Biochemist: The target is a putative catabolite repression HPr-like protein from Kyrpidia spormannii: MMTVQYLYSETVTVQRALTPEQTLEIVRMATRYDSEIQFRKYFFQGEAPLGGLTREANGKSVLGMLSLNLAKGDRVEIMTYGTDGDVALRTMVDFLQET

The starting antibody Fv, numbered sequentially along each chain, is: VH: EVQLVQSGAEVKKPGASVKVSCKASGYTSTHDYVYWVRQAPGQGLEWIGEIPLLTGKTNFNEKFKSRATLTVDTSTSTAYLELSSLRSEDTAVYYCARYLAGYYWGQGTLVTVSS VL: DIQMTQSPSSLSASVGDRVTITCKASQNVEIFVAWFQQKPGKAPKGLIYSTSFLQSGVPSRFSGSGSGTDFTLTISSLQPEDFATYYCQQDLYLPSTFGQGTKVEIK

Where do they meet?

Structural biologist: The structures are computed and every binding outcome is judged from them, so nothing here is measured. The site is mostly helical. Target Arg28 and Arg32 form salt bridges with light-chain Asp91, and Arg32 also pairs with heavy-chain Glu50. The light chain covers target Glu21, Leu24, Val27 and Val62, while the heavy chain reaches target Val87, Thr91, Asp94, Phe95 and Glu98.

Biochemist: What's light-chain p.Phe32Val likely to do to binding?

Structural biologist: Likely diminish it. The phenylalanine lies against target Leu24, Val27, Arg28 and Val62, and the mutant cannot be placed reliably. Valine is probably too short to span that largely hydrophobic patch. The starting design remains the incumbent.

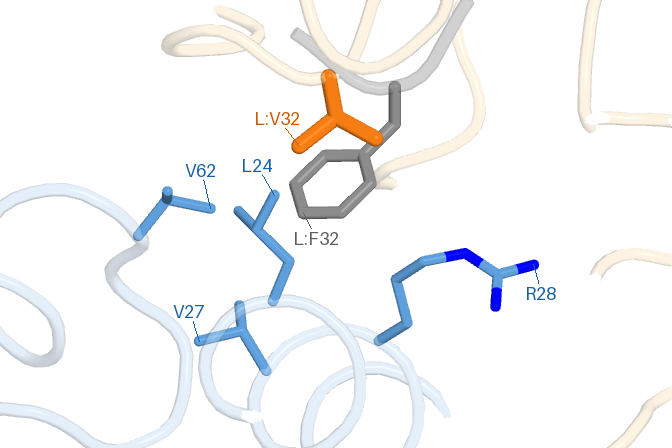
Light-chain p.Phe32Val, old side chain gray and new orange, with target Leu24, Val27, Arg28 and Val62 in blue. Dashes in these pictures mark polar contacts in a single prediction; the description keeps to bonds found in a majority of the models.

Biochemist: Does the heavy-chain p.Tyr33Phe/p.Leu54Trp mutant bind more tightly than the incumbent?

Structural biologist: No, less tightly, by prediction. The phenylalanine still meets target Arg32, but the tryptophan keeps only target Thr91, losing Asp94. Heavy-chain Tyr35 also loses its hydrogen bond to target Arg28. Either change could be responsible.

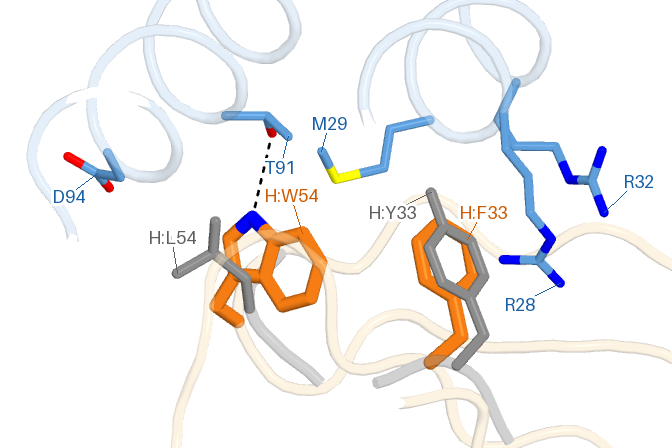
Heavy-chain p.Tyr33Phe/p.Leu54Trp with target Arg28, Arg32, Thr91 and Asp94.

Biochemist: Does heavy-chain p.His31Phe/light-chain p.Glu30Asp help or hurt?

Structural biologist: Neither, as modelled, so the incumbent stays. Phenylalanine keeps histidine's contacts with target Asp94 and Phe95, and trades a hydrogen bond to Glu98 for packing. The aspartate settles against target Val62, which glutamate only grazes, while heavy-chain Leu54 leaves target Asp94.

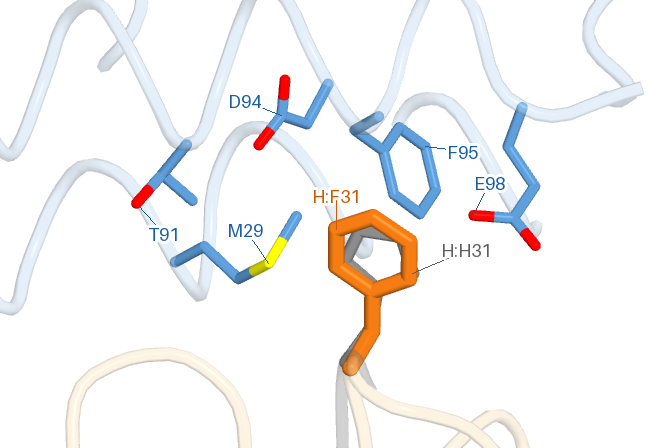
Heavy-chain p.His31Phe with target Asp94, Phe95 and Glu98.

Biochemist: Does heavy-chain p.Ala101Leu undermine what the incumbent already does well?

Structural biologist: No, it is predicted to build on it, and becomes the incumbent. In CDR-H3, alanine scarcely reaches target Glu21, whereas leucine packs against Glu21 and Gln22, plausibly covering the carbon stems of those polar side chains. Heavy-chain His31 also gains a hydrogen bond to the target Phe95 backbone.

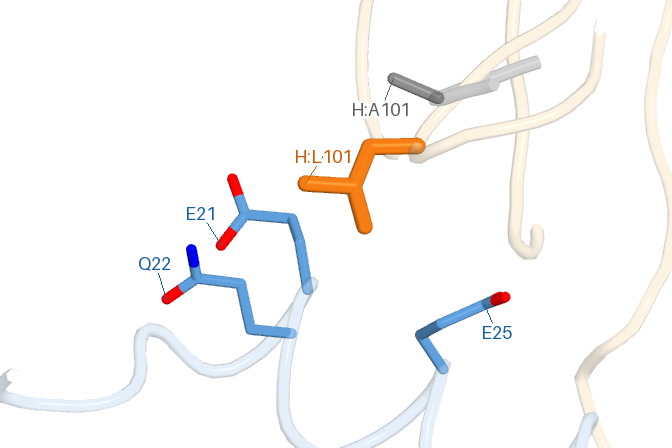
Heavy-chain p.Ala101Leu with target Glu21, Gln22 and Glu25.

Biochemist: How does heavy-chain p.His31Ile/p.Leu54Tyr affect the thermodynamic favourability of binding?

Structural biologist: It is computed to be about the same, and neither change is kept. Isoleucine gives up histidine's hydrogen bonds and lies against target Met29, Thr91 and Phe95. Tyrosine loses leucine's hold on target Arg90, Thr91 and Asp94. New contacts elsewhere, including a salt bridge from heavy-chain Lys57 to target Asp84, may compensate.

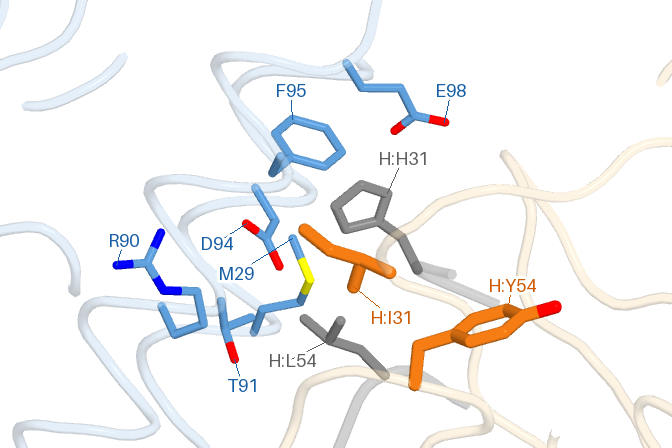
Heavy-chain p.His31Ile/p.Leu54Tyr with target Met29, Thr91, Asp94 and Phe95.

Biochemist: What should heavy-chain p.Leu54Glu/p.Lys57Trp do to binding?

Structural biologist: It is expected to diminish it greatly. No dependable complex emerges, so the cause is uncertain. Glutamate puts negative charge where leucine touches target Asp94, and tryptophan adds bulk where lysine skims target Arg32 and Tyr33. Either might disturb CDR-H2.

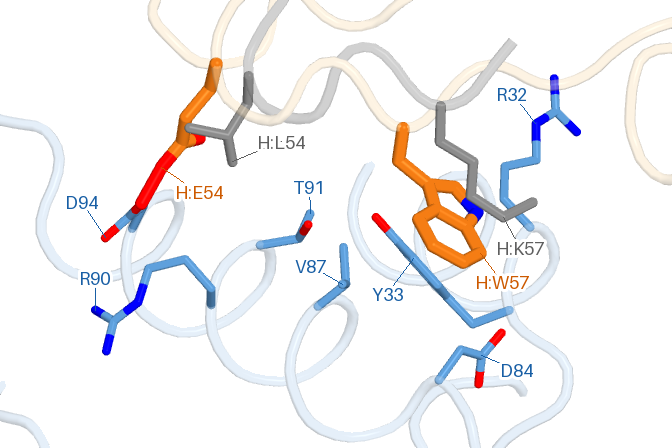
Heavy-chain p.Leu54Glu/p.Lys57Trp with target Arg32, Tyr33, Asp84 and Asp94.

Biochemist: Does heavy-chain p.Tyr99Trp/light-chain p.Ser50Pro bind more tightly than the incumbent?

Structural biologist: No, far less tightly in the prediction. Tryptophan retains tyrosine's contact with target Arg28 but drops Glu25, and heavy-chain Leu101 loses target Glu21. Proline engages target Leu24 more than serine does, though it could strain CDR-L2. The two effects cannot be separated.

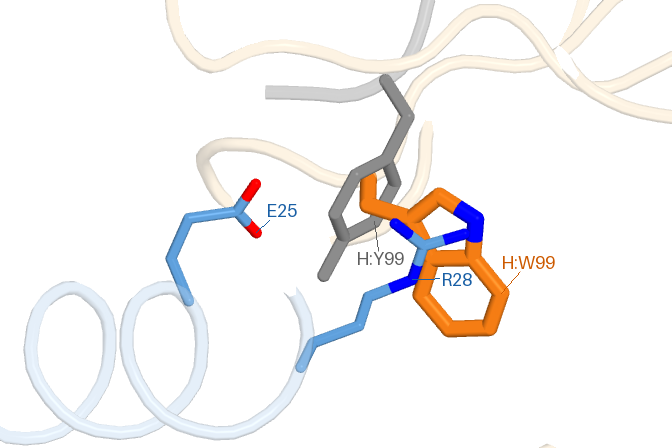
Heavy-chain p.Tyr99Trp with target Glu25 and Arg28.

Biochemist: Does heavy-chain p.Leu101Asp/light-chain p.Asp91Trp help or hurt?

Structural biologist: It hurts predicted binding badly, leaving no trustworthy arrangement. One change places a carboxylate where leucine meets target Glu21. The other removes the charge that pairs with target Arg28 and Arg32. Both look electrostatically unfavourable.

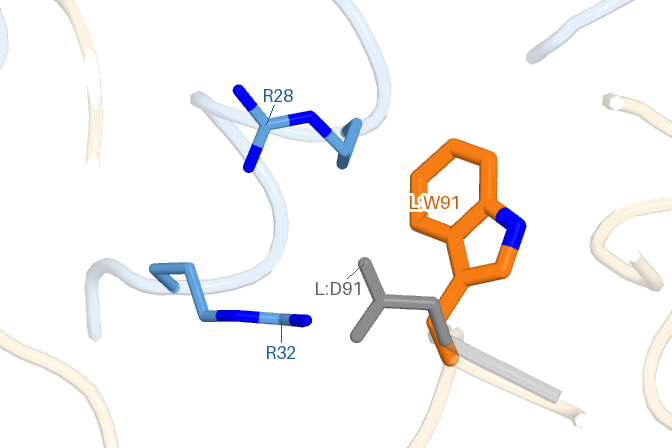
Light-chain p.Asp91Trp with target Arg28 and Arg32.

Biochemist: Does heavy-chain p.Leu54Lys/light-chain p.Leu94Pro undermine the incumbent's strengths?

Structural biologist: Yes, the models say it does. Lysine forms a salt bridge with target Asp94 but gives up leucine's packing against Arg90 and Thr91, and heavy-chain Thr30 and His31 lose their hydrogen bonds to that aspartate. Proline still touches target Arg32. A new salt bridge need not repay what is lost around it.

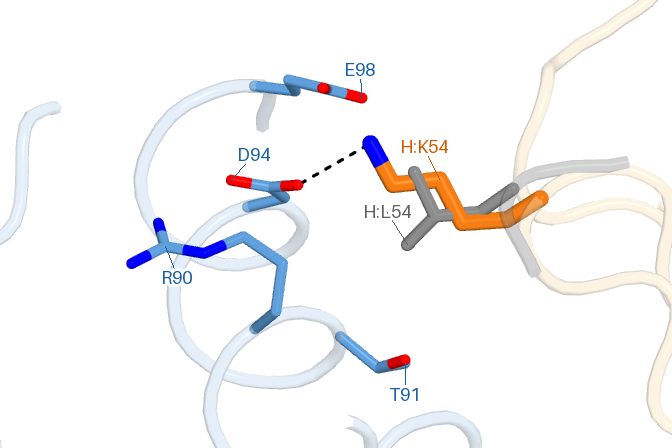
Heavy-chain p.Leu54Lys with target Arg90, Thr91 and Asp94.

Biochemist: What happens to the favourability of binding with light-chain p.Phe53Leu/p.Leu94Trp?

Structural biologist: It is predicted to fall sharply. In the incumbent, the phenylalanine covers target Glu21 and Leu24, and the leucine rests on target Arg32. Shrinking one and enlarging the other may spoil the fit, but the mutant's placement is too uncertain to tell.

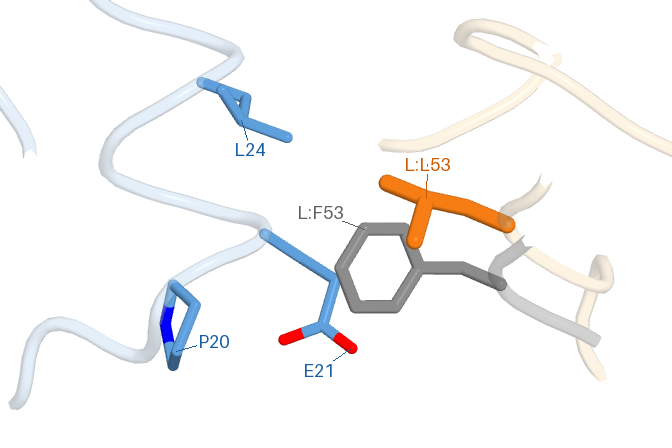
Light-chain p.Phe53Leu with target Pro20, Glu21 and Leu24.

Biochemist: What's light-chain p.Leu94Gln likely to do alone?

Structural biologist: Likely diminish binding a great deal. Leucine packs against target Arg32, whereas glutamine hardly reaches it. This single change suggests that a fitted nonpolar side chain in CDR-L3 matters beside the arginine, perhaps by sheltering its salt bridges.

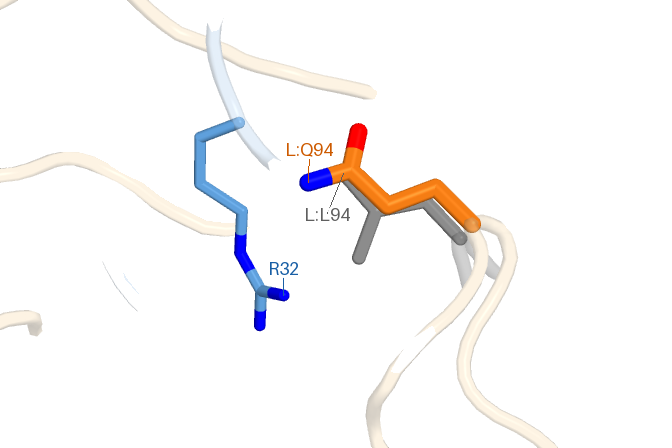
Light-chain p.Leu94Gln with target Arg32.

Biochemist: Does the light-chain p.Tyr49Phe/p.Phe53Trp mutant bind more tightly than the incumbent?

Structural biologist: No, its modelled binding is much weaker. Framework position 49 loses its hydroxyl and a marginal contact with target Glu21. The tryptophan keeps target Glu21 but loses Leu24. Uncovering that leucine may contribute, though these modest shifts do not fully explain so large a drop.

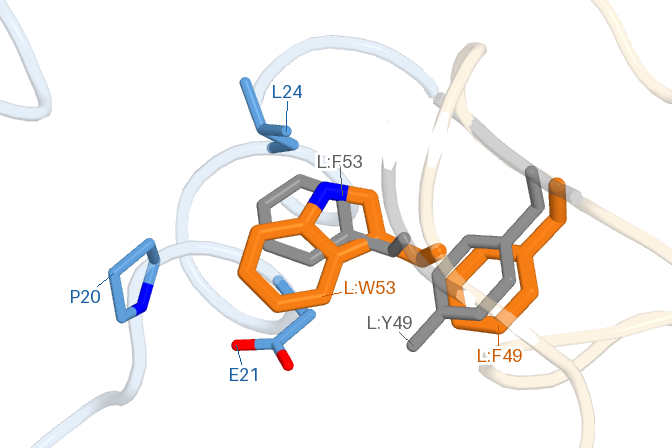
Light-chain p.Tyr49Phe/p.Phe53Trp with target Pro20, Glu21 and Leu24.

Biochemist: Does light-chain p.Phe53Tyr/p.Leu94Tyr help or hurt?

Structural biologist: It is predicted to hurt severely. The changes add a hydroxyl to the ring over target Glu21 and Leu24, and replace the leucine beside target Arg32 with a larger ring. Crowding is possible, but there is no reliable complex to inspect.

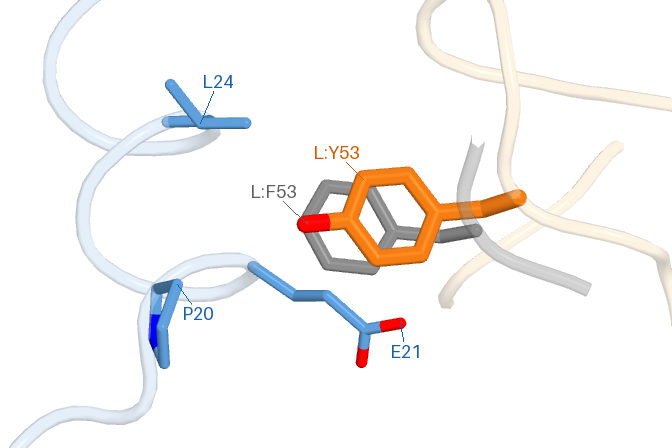
Light-chain p.Phe53Tyr with target Pro20, Glu21 and Leu24.

Biochemist: Does heavy-chain p.His31Arg undermine what the incumbent does well?

Structural biologist: Yes, it undermines predicted binding. Arginine makes a salt bridge with target Glu98 and still touches Phe95, but lacks histidine's hydrogen bonds to target Asp94 and the Phe95 backbone. A more compact side chain may suit this CDR-H1 position better than a long, charged one.

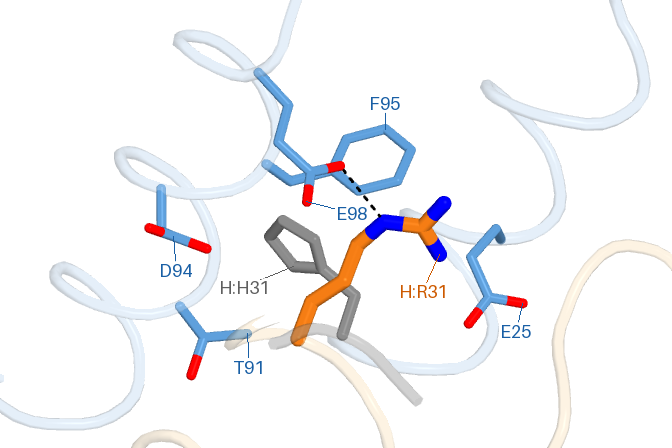
Heavy-chain p.His31Arg with target Asp94, Phe95 and Glu98.

Biochemist: How does heavy-chain p.His31Phe/p.Lys57Arg affect the favourability of binding?

Structural biologist: It goes up in the prediction, and both changes join the incumbent. Phenylalanine packs against target Asp94, Phe95 and Glu98 without histidine's hydrogen bonds. Where lysine makes only glancing contact, arginine lies against target Tyr33, forms a salt bridge with Asp84 and hydrogen-bonds to the Arg32 backbone. The earlier neutral mutant containing this phenylalanine points toward arginine as the cause, but neither change is isolated.

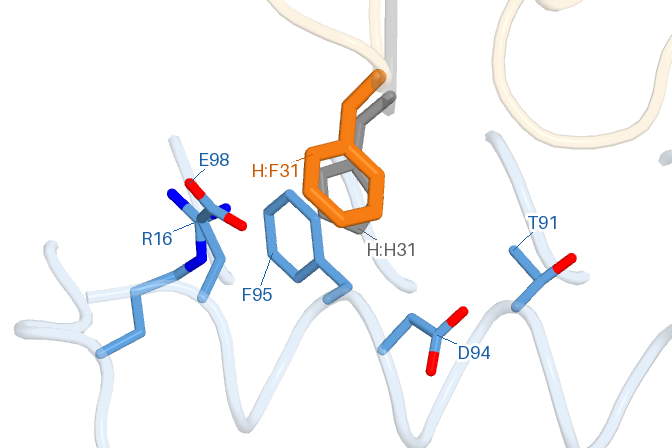
Heavy-chain p.His31Phe with target Thr91, Asp94, Phe95 and Glu98.

Biochemist: What's heavy-chain p.Leu100Tyr/light-chain p.Ile31Val likely to do to binding?

Structural biologist: Likely enhance it, making this mutant the incumbent. Tyrosine keeps leucine's contact with target Glu25 and adds Phe95. Valine holds target Leu24 but releases Val62. At target Thr31, light-chain Tyr93 gains packing while light-chain Leu92 loses a backbone hydrogen bond. The added aromatic contact could explain the gain, although the changes come together.

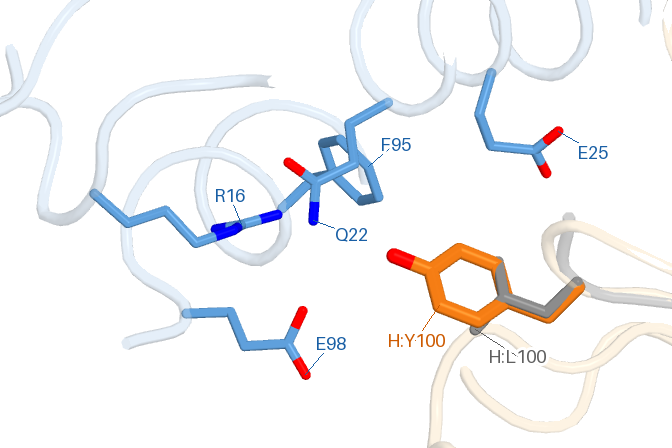
Heavy-chain p.Leu100Tyr with target Glu25 and Phe95.

Biochemist: Does heavy-chain p.Pro52Phe bind more tightly than the incumbent?

Structural biologist: No, about as tightly, as computed, so proline stays. Proline has no consistent target contact, and phenylalanine reaches target Thr91 without evident benefit. The contacts do not show why.

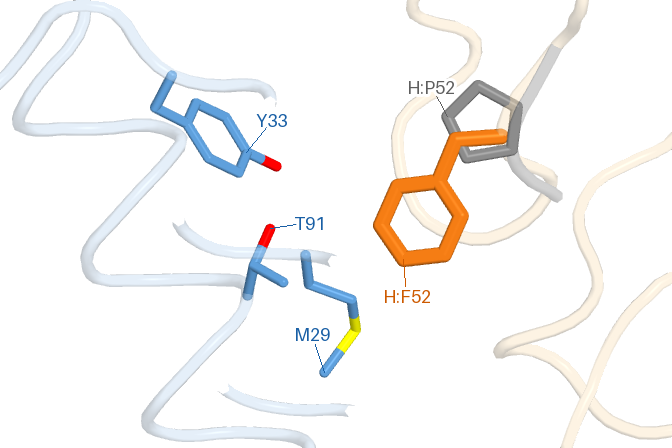
Heavy-chain p.Pro52Phe with target Met29, Tyr33 and Thr91.

Biochemist: Does light-chain p.Glu30Leu help or hurt?

Structural biologist: Neither, by prediction, and glutamate stays. Both side chains rest against target Val62, suggesting that charge matters little here.

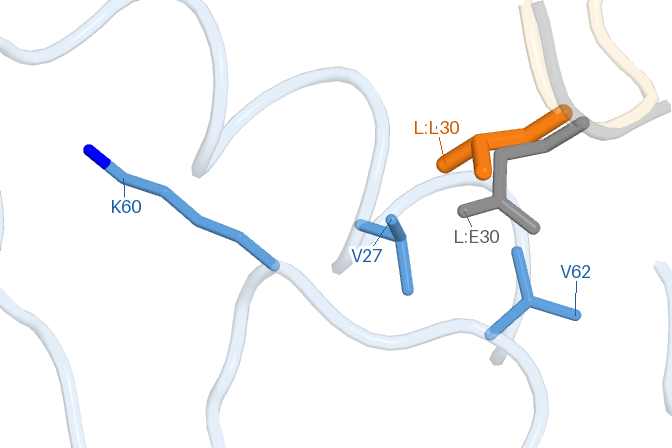
Light-chain p.Glu30Leu with target Val27, Lys60 and Val62.

Biochemist: Which design comes out best overall?

Structural biologist: The one carrying heavy-chain p.His31Phe/p.Lys57Arg/p.Leu100Tyr/p.Ala101Leu and light-chain p.Ile31Val. Its interface is confidently modelled, and its predicted binding is far better than the starting design's.

Its sequence is: VH: EVQLVQSGAEVKKPGASVKVSCKASGYTSTFDYVYWVRQAPGQGLEWIGEIPLLTGRTNFNEKFKSRATLTVDTSTSTAYLELSSLRSEDTAVYYCARYYLGYYWGQGTLVTVSS VL: DIQMTQSPSSLSASVGDRVTITCKASQNVEVFVAWFQQKPGKAPKGLIYSTSFLQSGVPSRFSGSGSGTDFTLTISSLQPEDFATYYCQQDLYLPSTFGQGTKVEIK

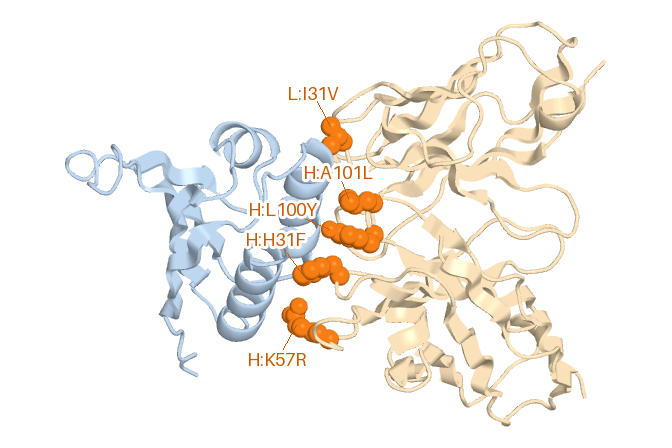
The whole final complex, target pale blue and binder pale orange, with side chains that differ from the start as orange spheres.

Biochemist: What does this target want from a binder?

Structural biologist: The predictions favour acidic partners for target Arg28 and Arg32, supplied by light-chain Asp91 and heavy-chain Glu50, with light-chain Leu94 and heavy-chain Tyr99 packed alongside. They favour phenylalanine at light-chain 32, over the patch around target Leu24, and at light-chain 53, by target Glu21.

On the heavy chain, the preferred combination has Leu101 against target Glu21 and Gln22, aromatic rings at positions 31 and 100 against target Phe95, and Arg57 paired with target Asp84. Of these, only the leucine's benefit is shown alone.

They argue against shrinking light-chain Phe32, making light-chain Leu94 polar, or putting arginine at heavy-chain 31. More tentatively, since the evidence comes from paired changes, they favour keeping light-chain Phe53 and Asp91 intact and avoiding charge at heavy-chain 54 and 101, where nonpolar packing appears to suit even this charged surface.